A protein surface that mixes oily side chains with charged and polar ones poses a chemical problem: a binder has to cover the oily parts while compensating each polar group for the water it displaces. Here that surface belongs to the human UPF0696 protein C11orf68.

Target sequence: EDGFTAEHLAAEAMAADMDPWLVFDARTTPATELDAWLAKYPPSQVTRYGDPGSPNSEPVGWIAVYGQGYSPNSGDVQGLQAAWEALQTSGRPITPGTLRQLAITHHVLSGKWLMHLAPGFKLDHAWAGIARAVVEGQLQVAKVSPRAKEGGRQVICVYTDDFTDRLGVLEADSAIRAAGIKCLLTYKPDVYTYLGIYRANRWHLCPTLYESRFQLGGSARGSRVLDRANNVELT

The starting design is an 82-residue minibinder: SETIEVTVTEETSPEEVAEEIVKALEEGAEKVRLTAYGREAIERAFEAILIVAYRLGYRITITIEKRTEDGKTKTIYTISLE

Computed backbone of the complex, before any changes:
Amino acid sequence: EDGFTAEHLAAEAMAADMDPWLVFDARTTPATELDAWLAKYPPSQVTRYGDPGSPNSEPVGWIAVYGQGYSPNSGDVQGLQAAWEALQTSGRPITPGTLRQLAITHHVLSGKWLMHLAPGFKLDHAWAGIARAVVEGQLQVAKVSPRAKEGGRQVICVYTDDFTDRLGVLEADSAIRAAGIKCLLTYKPDVYTYLGIYRANRWHLCPTLYESRFQLGGSARGSRVLDRANNVELT
Amino acid sequence: SETIEVTVTEETSPEEVAEEIVKALEEGAEKVRLTAYGREAIERAFEAILIVAYRLGYRITITIEKRTEDGKTKTIYTISLE
């Protein structure tokens, strides 16, 4: 059950990662071209497999925007995975602290704020706001899933460099809210993704560290952030 | 109360469907109904339901129905919270 499910989910995630991505890369593309690119590839119309009538004729795994300061650094993912396998056979307990320490040791520190939106104007508008924030330097990297054949909600991922840097994670939340995003956000470290650990896992680990809820008249950031691990509100 | 309908195919991501189900239930949906036709789609629907069960951390009720329409059999999963 758990082994089969984890392998299946990992295989589907790898397929999206390995298919072509549509990328606006601010390091090599002038910012003045962003609006035309957004108009050409709205995420509600870019299809996963290149359906007739969509702007893409080939499969698209992700639509992404890289900021000027983006520096790809996945860390020591192979070492992380090897240490994870050794840990599972060692008999030592597997806890959230274990995952945090593995991530620190192997420098796999990135994480992401997630939002889920139905296809249509709200999704495309939210994506455009996030993409502009990335190109303008308030955020570093974001991606959005393409439209699935059966519909359903799509996901926008907004990356941060270090999930252990609470201030940096909260600053990204503020930048997302400044872009006009009012939906629920959840924050997940990439270490869980690289190890194939999803919400349903045999160790009962919770990959969601933070939840952010929009709040008028609240904190200066315009949101309430809950630390899921300690059940403590951060503002 | 609302029932959210989801169609599952052999190309469906169980994780994405599970995220959709969890969000719908958190937003007040009373039930989620999954429809699957064929062995691969049924397996993906079942994987999604298992993900939901682990993620919610409390008891859920799953009802399984088979219906035949136009000579084709499809499977409907109904998930509700208790």

All structures and outcomes here are computed rather than measured, so read every effect on binding as a prediction. Each step makes one or more swaps in the best design so far, initially the starting design, which has no reliable placement on the target.

Q: Is the L50I variant predicted to bind the target worse?

A: No, about equally poorly. Moving the side-chain branch closer to the backbone at this position in the binder's second helix leaves the binding mode unresolved.

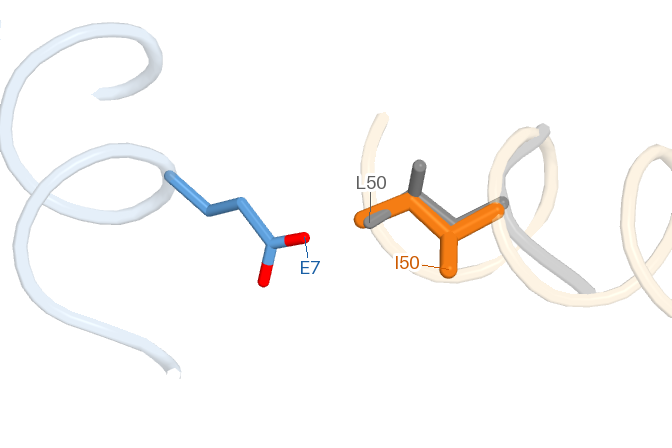
L50I near target Glu7, with the old binder laid onto the new pose, the old side chain gray, the new one orange and the target blue. Here and below, any dashes link polar atoms that lie close in one sampled model; the text goes by what most predictions agree on, which may be fewer bonds.

Q: Is L50I/Y54K/I62V expected to be a stronger binder than the starting design?

A: No, it looks equivalent. Adding a positive charge on the second helix and a smaller side chain on the third strand to L50I still yields no dependable interface.

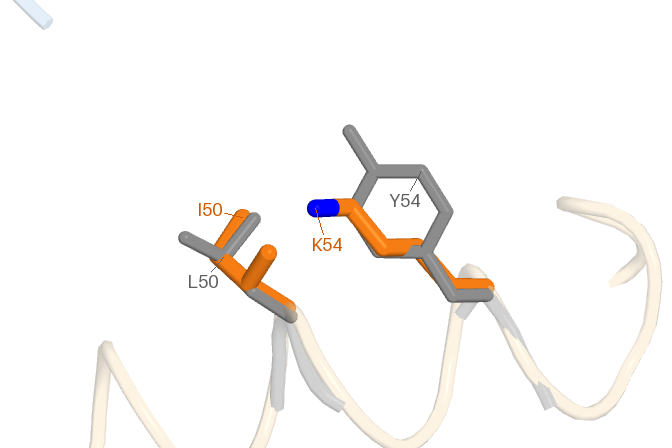
L50I and Y54K, with no target residue near enough to draw.

Q: Rank T9H/K23N/R44K against the starting design: which is predicted to bind more strongly?

A: Neither; they look equally poor. These swaps exchange polar residues in a binder loop, the first helix and the second helix, and the binder remains unsettled.

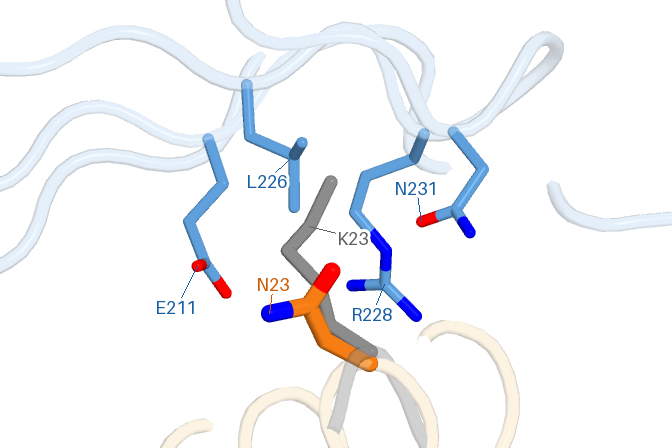
K23N with target Glu211, Leu226, Arg228 and Asn231.

Q: Is F46W/R59A going to bind the target worse in the model?

A: No, about as poorly. A larger aromatic ring on the binder's second helix, paired with the removal of a loop arginine, produces no trustworthy contacts.

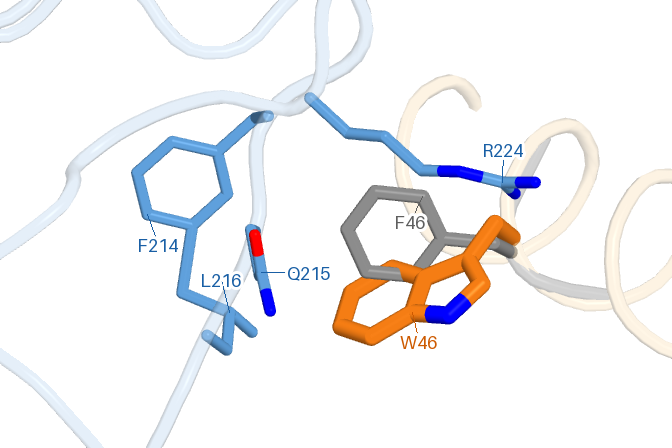
F46W with target Phe214, Gln215, Leu216 and Arg224.

Q: Is L50V/I62V a stronger predicted binder than the starting design?

A: No, equivalent. Trimming two hydrophobic binder side chains leaves the placement uncertain. None of the swaps up to here is carried forward.

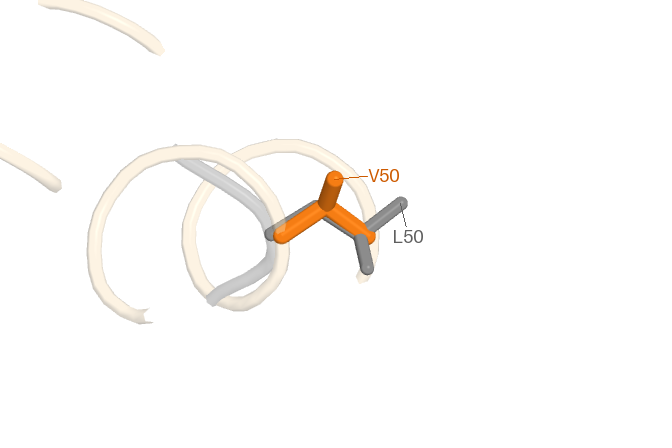
L50V, with no target residue within drawing range.

Q: Rank I42F/F46W/L50I against the starting design: which has the stronger predicted binding?

A: The variant appears far stronger and becomes the best design so far. The binder now has a defined pose, with all three swaps on its second helix facing the target. Phe42 rests on target Leu167, and Ile50 on target Asn230. Trp46 lies against target Arg166, Leu170 and Val232 and forms a hydrogen bond to Asp227.

Tryptophan offers a broad nonpolar face and a hydrogen-bond donor, which plausibly suits this mixed patch. Yet F46W and L50I each appear in earlier steps without benefit, so the credit belongs to the combination.

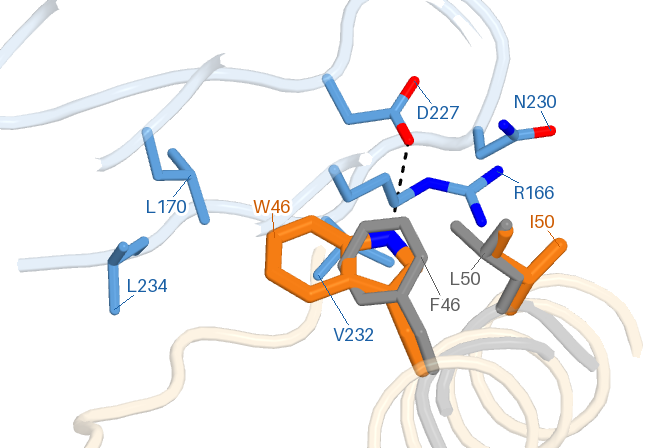
F46W and L50I among target Arg166, Leu170, Asp227, Asn230, Val232 and Leu234.

Q: Is F42I/W46L/Y54K expected to bind worse than the best design so far?

A: Yes, far worse, and the binder loses its defined pose. Both aromatic rings from the previous step give way to smaller side chains, while binder Tyr54 has no lasting target contact to lose. Leucine can match neither the breadth of Trp46 nor its hydrogen bond, making W46L a likely cause, though it is not tested alone.

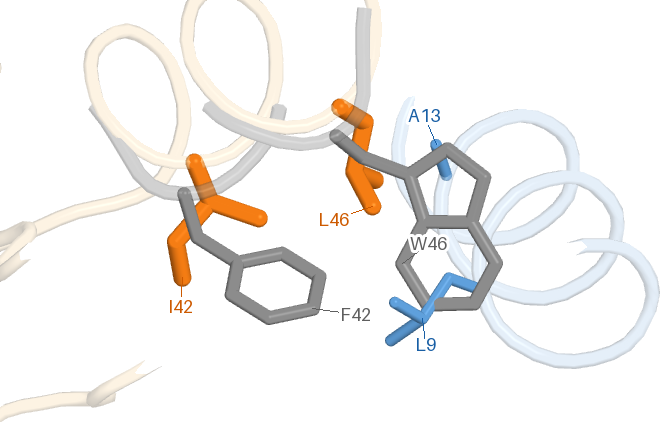
W46L and F42I with target Leu9 and Ala13.

Q: Is F42L/R59T/T61N/T63K a stronger predicted binder than the best design so far?

A: No, far weaker. Before the swaps, binder Phe42 touches target Leu167, and binder Thr61 and Thr63 touch target Thr235. The binder's loop residue Arg59 lies along target Leu226, hydrogen-bonds to Asn231 and forms a salt bridge with Glu233. Changing helix, loop and strand together leaves no reliable pose, and no single swap can be blamed.

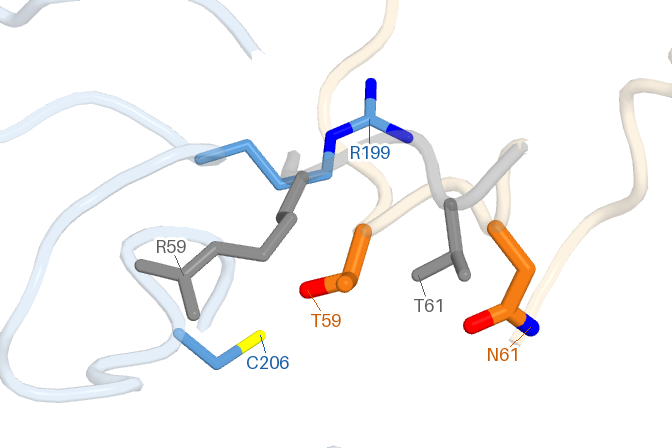
R59T and T61N with target Arg199 and Cys206.

Q: Rank R59S/T61K/I62L/I64D against the best design so far: which binds more strongly in the model?

A: The best design so far, by a wide margin. Its Ile62 makes backbone hydrogen bonds with target Glu233 and Thr235, pairing strand with strand. That side chain covers target Val232 and Leu234, and binder Ile64 also meets Leu234. The variant has no settled placement. Putting charged aspartate beside a leucine is probably costly, although the other swaps may contribute.

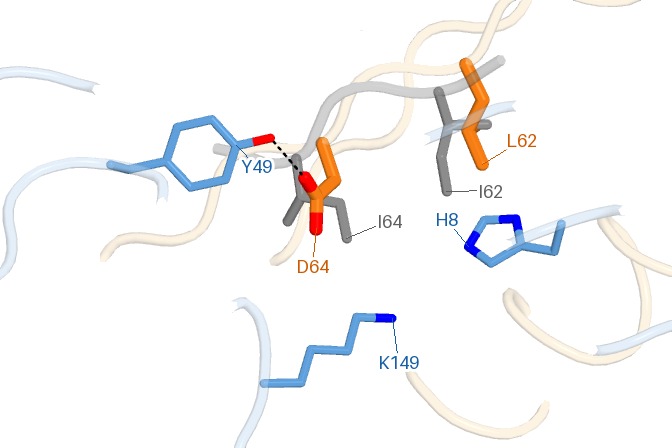
I62L and I64D with target His8, Tyr49 and Lys149.

Q: Is F42I/Y54K/R59T/I62V predicted to bind the target worse?

A: No, better, and all four swaps are carried forward. Binder Ile42 only grazes target Arg166, Thr59 retains just a contact with target Asn231, and Lys54 has no steady partner. Binder Val62 lets go of target Leu234 but keeps Val232 and the backbone pairing.

The gain may come from an accompanying shift in pose. Binder Arg39 leaves target Asp165, Leu167 and Glu171 for a salt bridge with Asp162 and a hydrogen bond to Thr164, while binder Glu43 gains a salt bridge with target Arg100. Since F42I and Y54K are tolerated here, W46L looks more responsible for the earlier setback with F42I/W46L/Y54K.

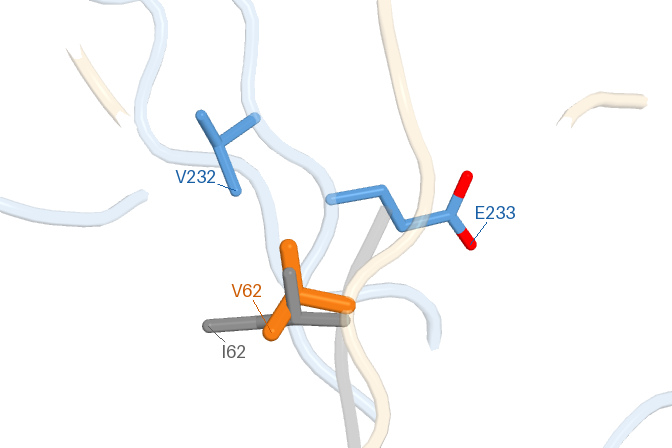
I62V beside target Val232 and Glu233.

Q: Is K54Y/T59R expected to be a stronger binder than the best design so far?

A: Yes, slightly, and both reversions are kept. Binder Arg59 again reaches target Leu226 and hydrogen-bonds to Asn231, and binder Ile60 gains contact with target Val232. Binder Tyr54 makes no persistent contact. Arg59 also sits near the positive charge of target Arg224, which may limit the benefit.

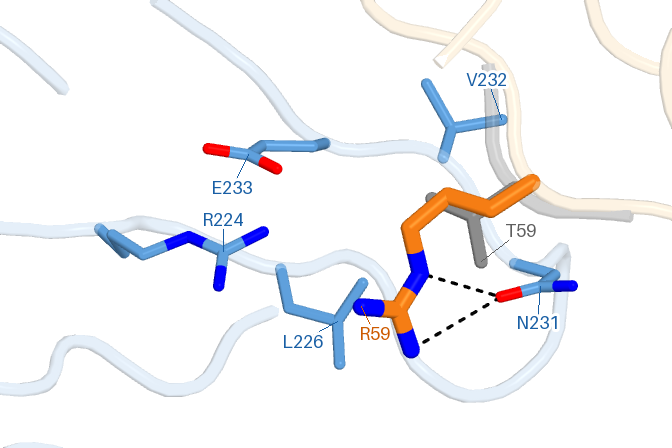
T59R with target Arg224, Leu226, Asn231, Val232 and Glu233.

Q: Rank I42F/Y54K against the best design so far: which is predicted to hold the target more tightly?

A: The best design so far, by a large margin. Binder Phe42 regains target Leu167, but the pose shifts: binder Arg39 returns to its former partners, and Glu43 loses its salt bridge with target Arg100. Binder Lys54 stays unengaged. The likely lesson is that a bulky ring at position 42 buys local packing at the expense of a better overall arrangement.

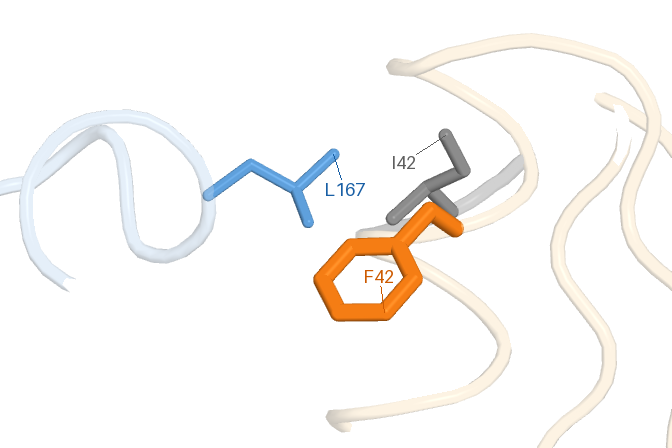
I42F beside target Leu167.

Q: Is Y54K/I64L going to bind worse in the model?

A: Yes, far worse. Like Ile64, binder Leu64 touches target Arg166, Leu167 and Leu170, but it lacks the contact with Leu234 and the backbone hydrogen bond to Thr235. Among other rearrangements, binder Arg59 leaves target Leu226, while position 54 still has no steady partner. Isoleucine branches next to the backbone and favors strands more than leucine does, so loosened strand pairing is a reasonable explanation.

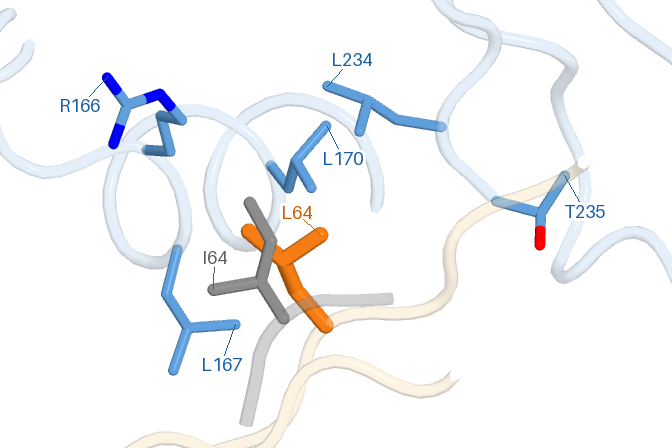
I64L among target Arg166, Leu167, Leu170, Leu234 and Thr235.

Q: Is I50V/Y54K a stronger predicted binder than the best design so far?

A: No, about equivalent, and it is not kept. Binder Val50 still rests on target Asn230, which Lys54 just brushes. Binder Ile64 loses target Leu234 at little apparent cost. This suggests that neither Y54K nor the missing Leu234 contact alone explains the previous step's large drop.

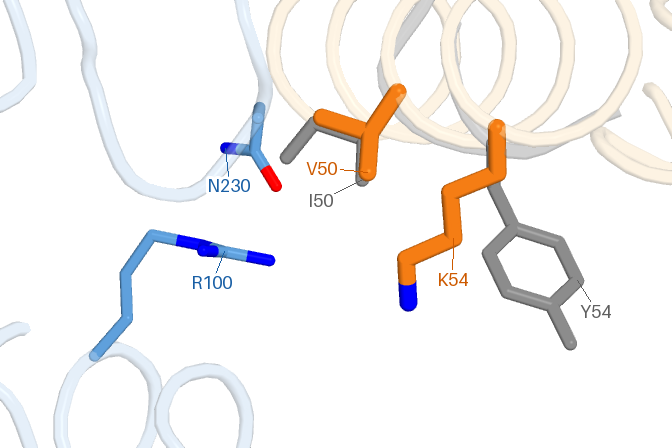
I50V and Y54K with target Arg100 and Asn230.

Q: Rank A53S/Y54R against the best design so far: which is expected to bind more strongly?

A: The best design so far does. On the binder's second helix, Ala53 lightly touches target Asn230 and Val232. Its replacement, Ser53, hydrogen-bonds to the Asn230 backbone, and binder Arg54 grazes the same residue. Elsewhere, binder Ile64 loses target Leu234, and binder Lys66 loses target Leu167. The new bond may not repay the lost packing and the cost of taking a hydroxyl out of water.

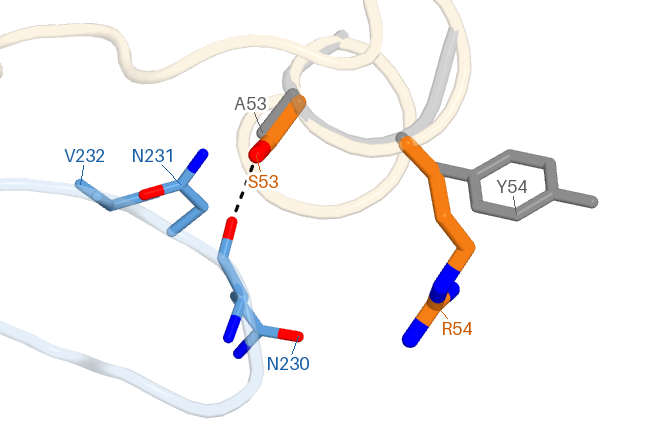
A53S and Y54R with target Asn230, Asn231 and Val232.

The overall best design comes from the K54Y/T59R step. It differs from the start by F46W/L50I/I62V and is predicted to bind far better, through a confidently modelled interface.

Its sequence: SETIEVTVTEETSPEEVAEEIVKALEEGAEKVRLTAYGREAIERAWEAIIIVAYRLGYRITVTIEKRTEDGKTKTIYTISLE

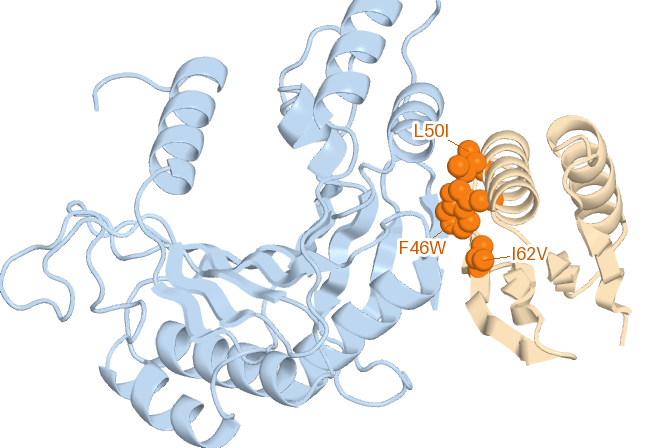
The whole final complex, with the target pale blue, the binder pale orange and the side chains that differ from the start as orange spheres.

The predictions favor a binder whose third strand pairs with the target's C-terminal strand, through backbone hydrogen bonds from binder Ile60, Val62 and Ile64 to target Asn231, Glu233 and Thr235. Hydrophobic side chains that branch near the backbone suit these positions, covering target Val232, Leu234, Leu167 and Leu170. On the binder's second helix, they favor tryptophan at 46 against target Arg166 and Leu234, and isoleucine or valine at 50 against target Asn230.

Around this core, the models favor complementary charges: binder Arg39 with target Asp162, binder Glu43 with target Arg100 and Arg166, and binder Lys66 with target Asp165. Binder Arg59, Thr63 and Tyr77 add hydrogen bonds to target Asn231, Thr235 and Arg166, respectively, while position 54 seems to matter little.

In this pose, the predictions argue against phenylalanine at binder position 42, and they also disfavor leucine at 46, serine at 53, and aspartate or leucine at 64. Each of these warnings is inferred from swaps made in combination.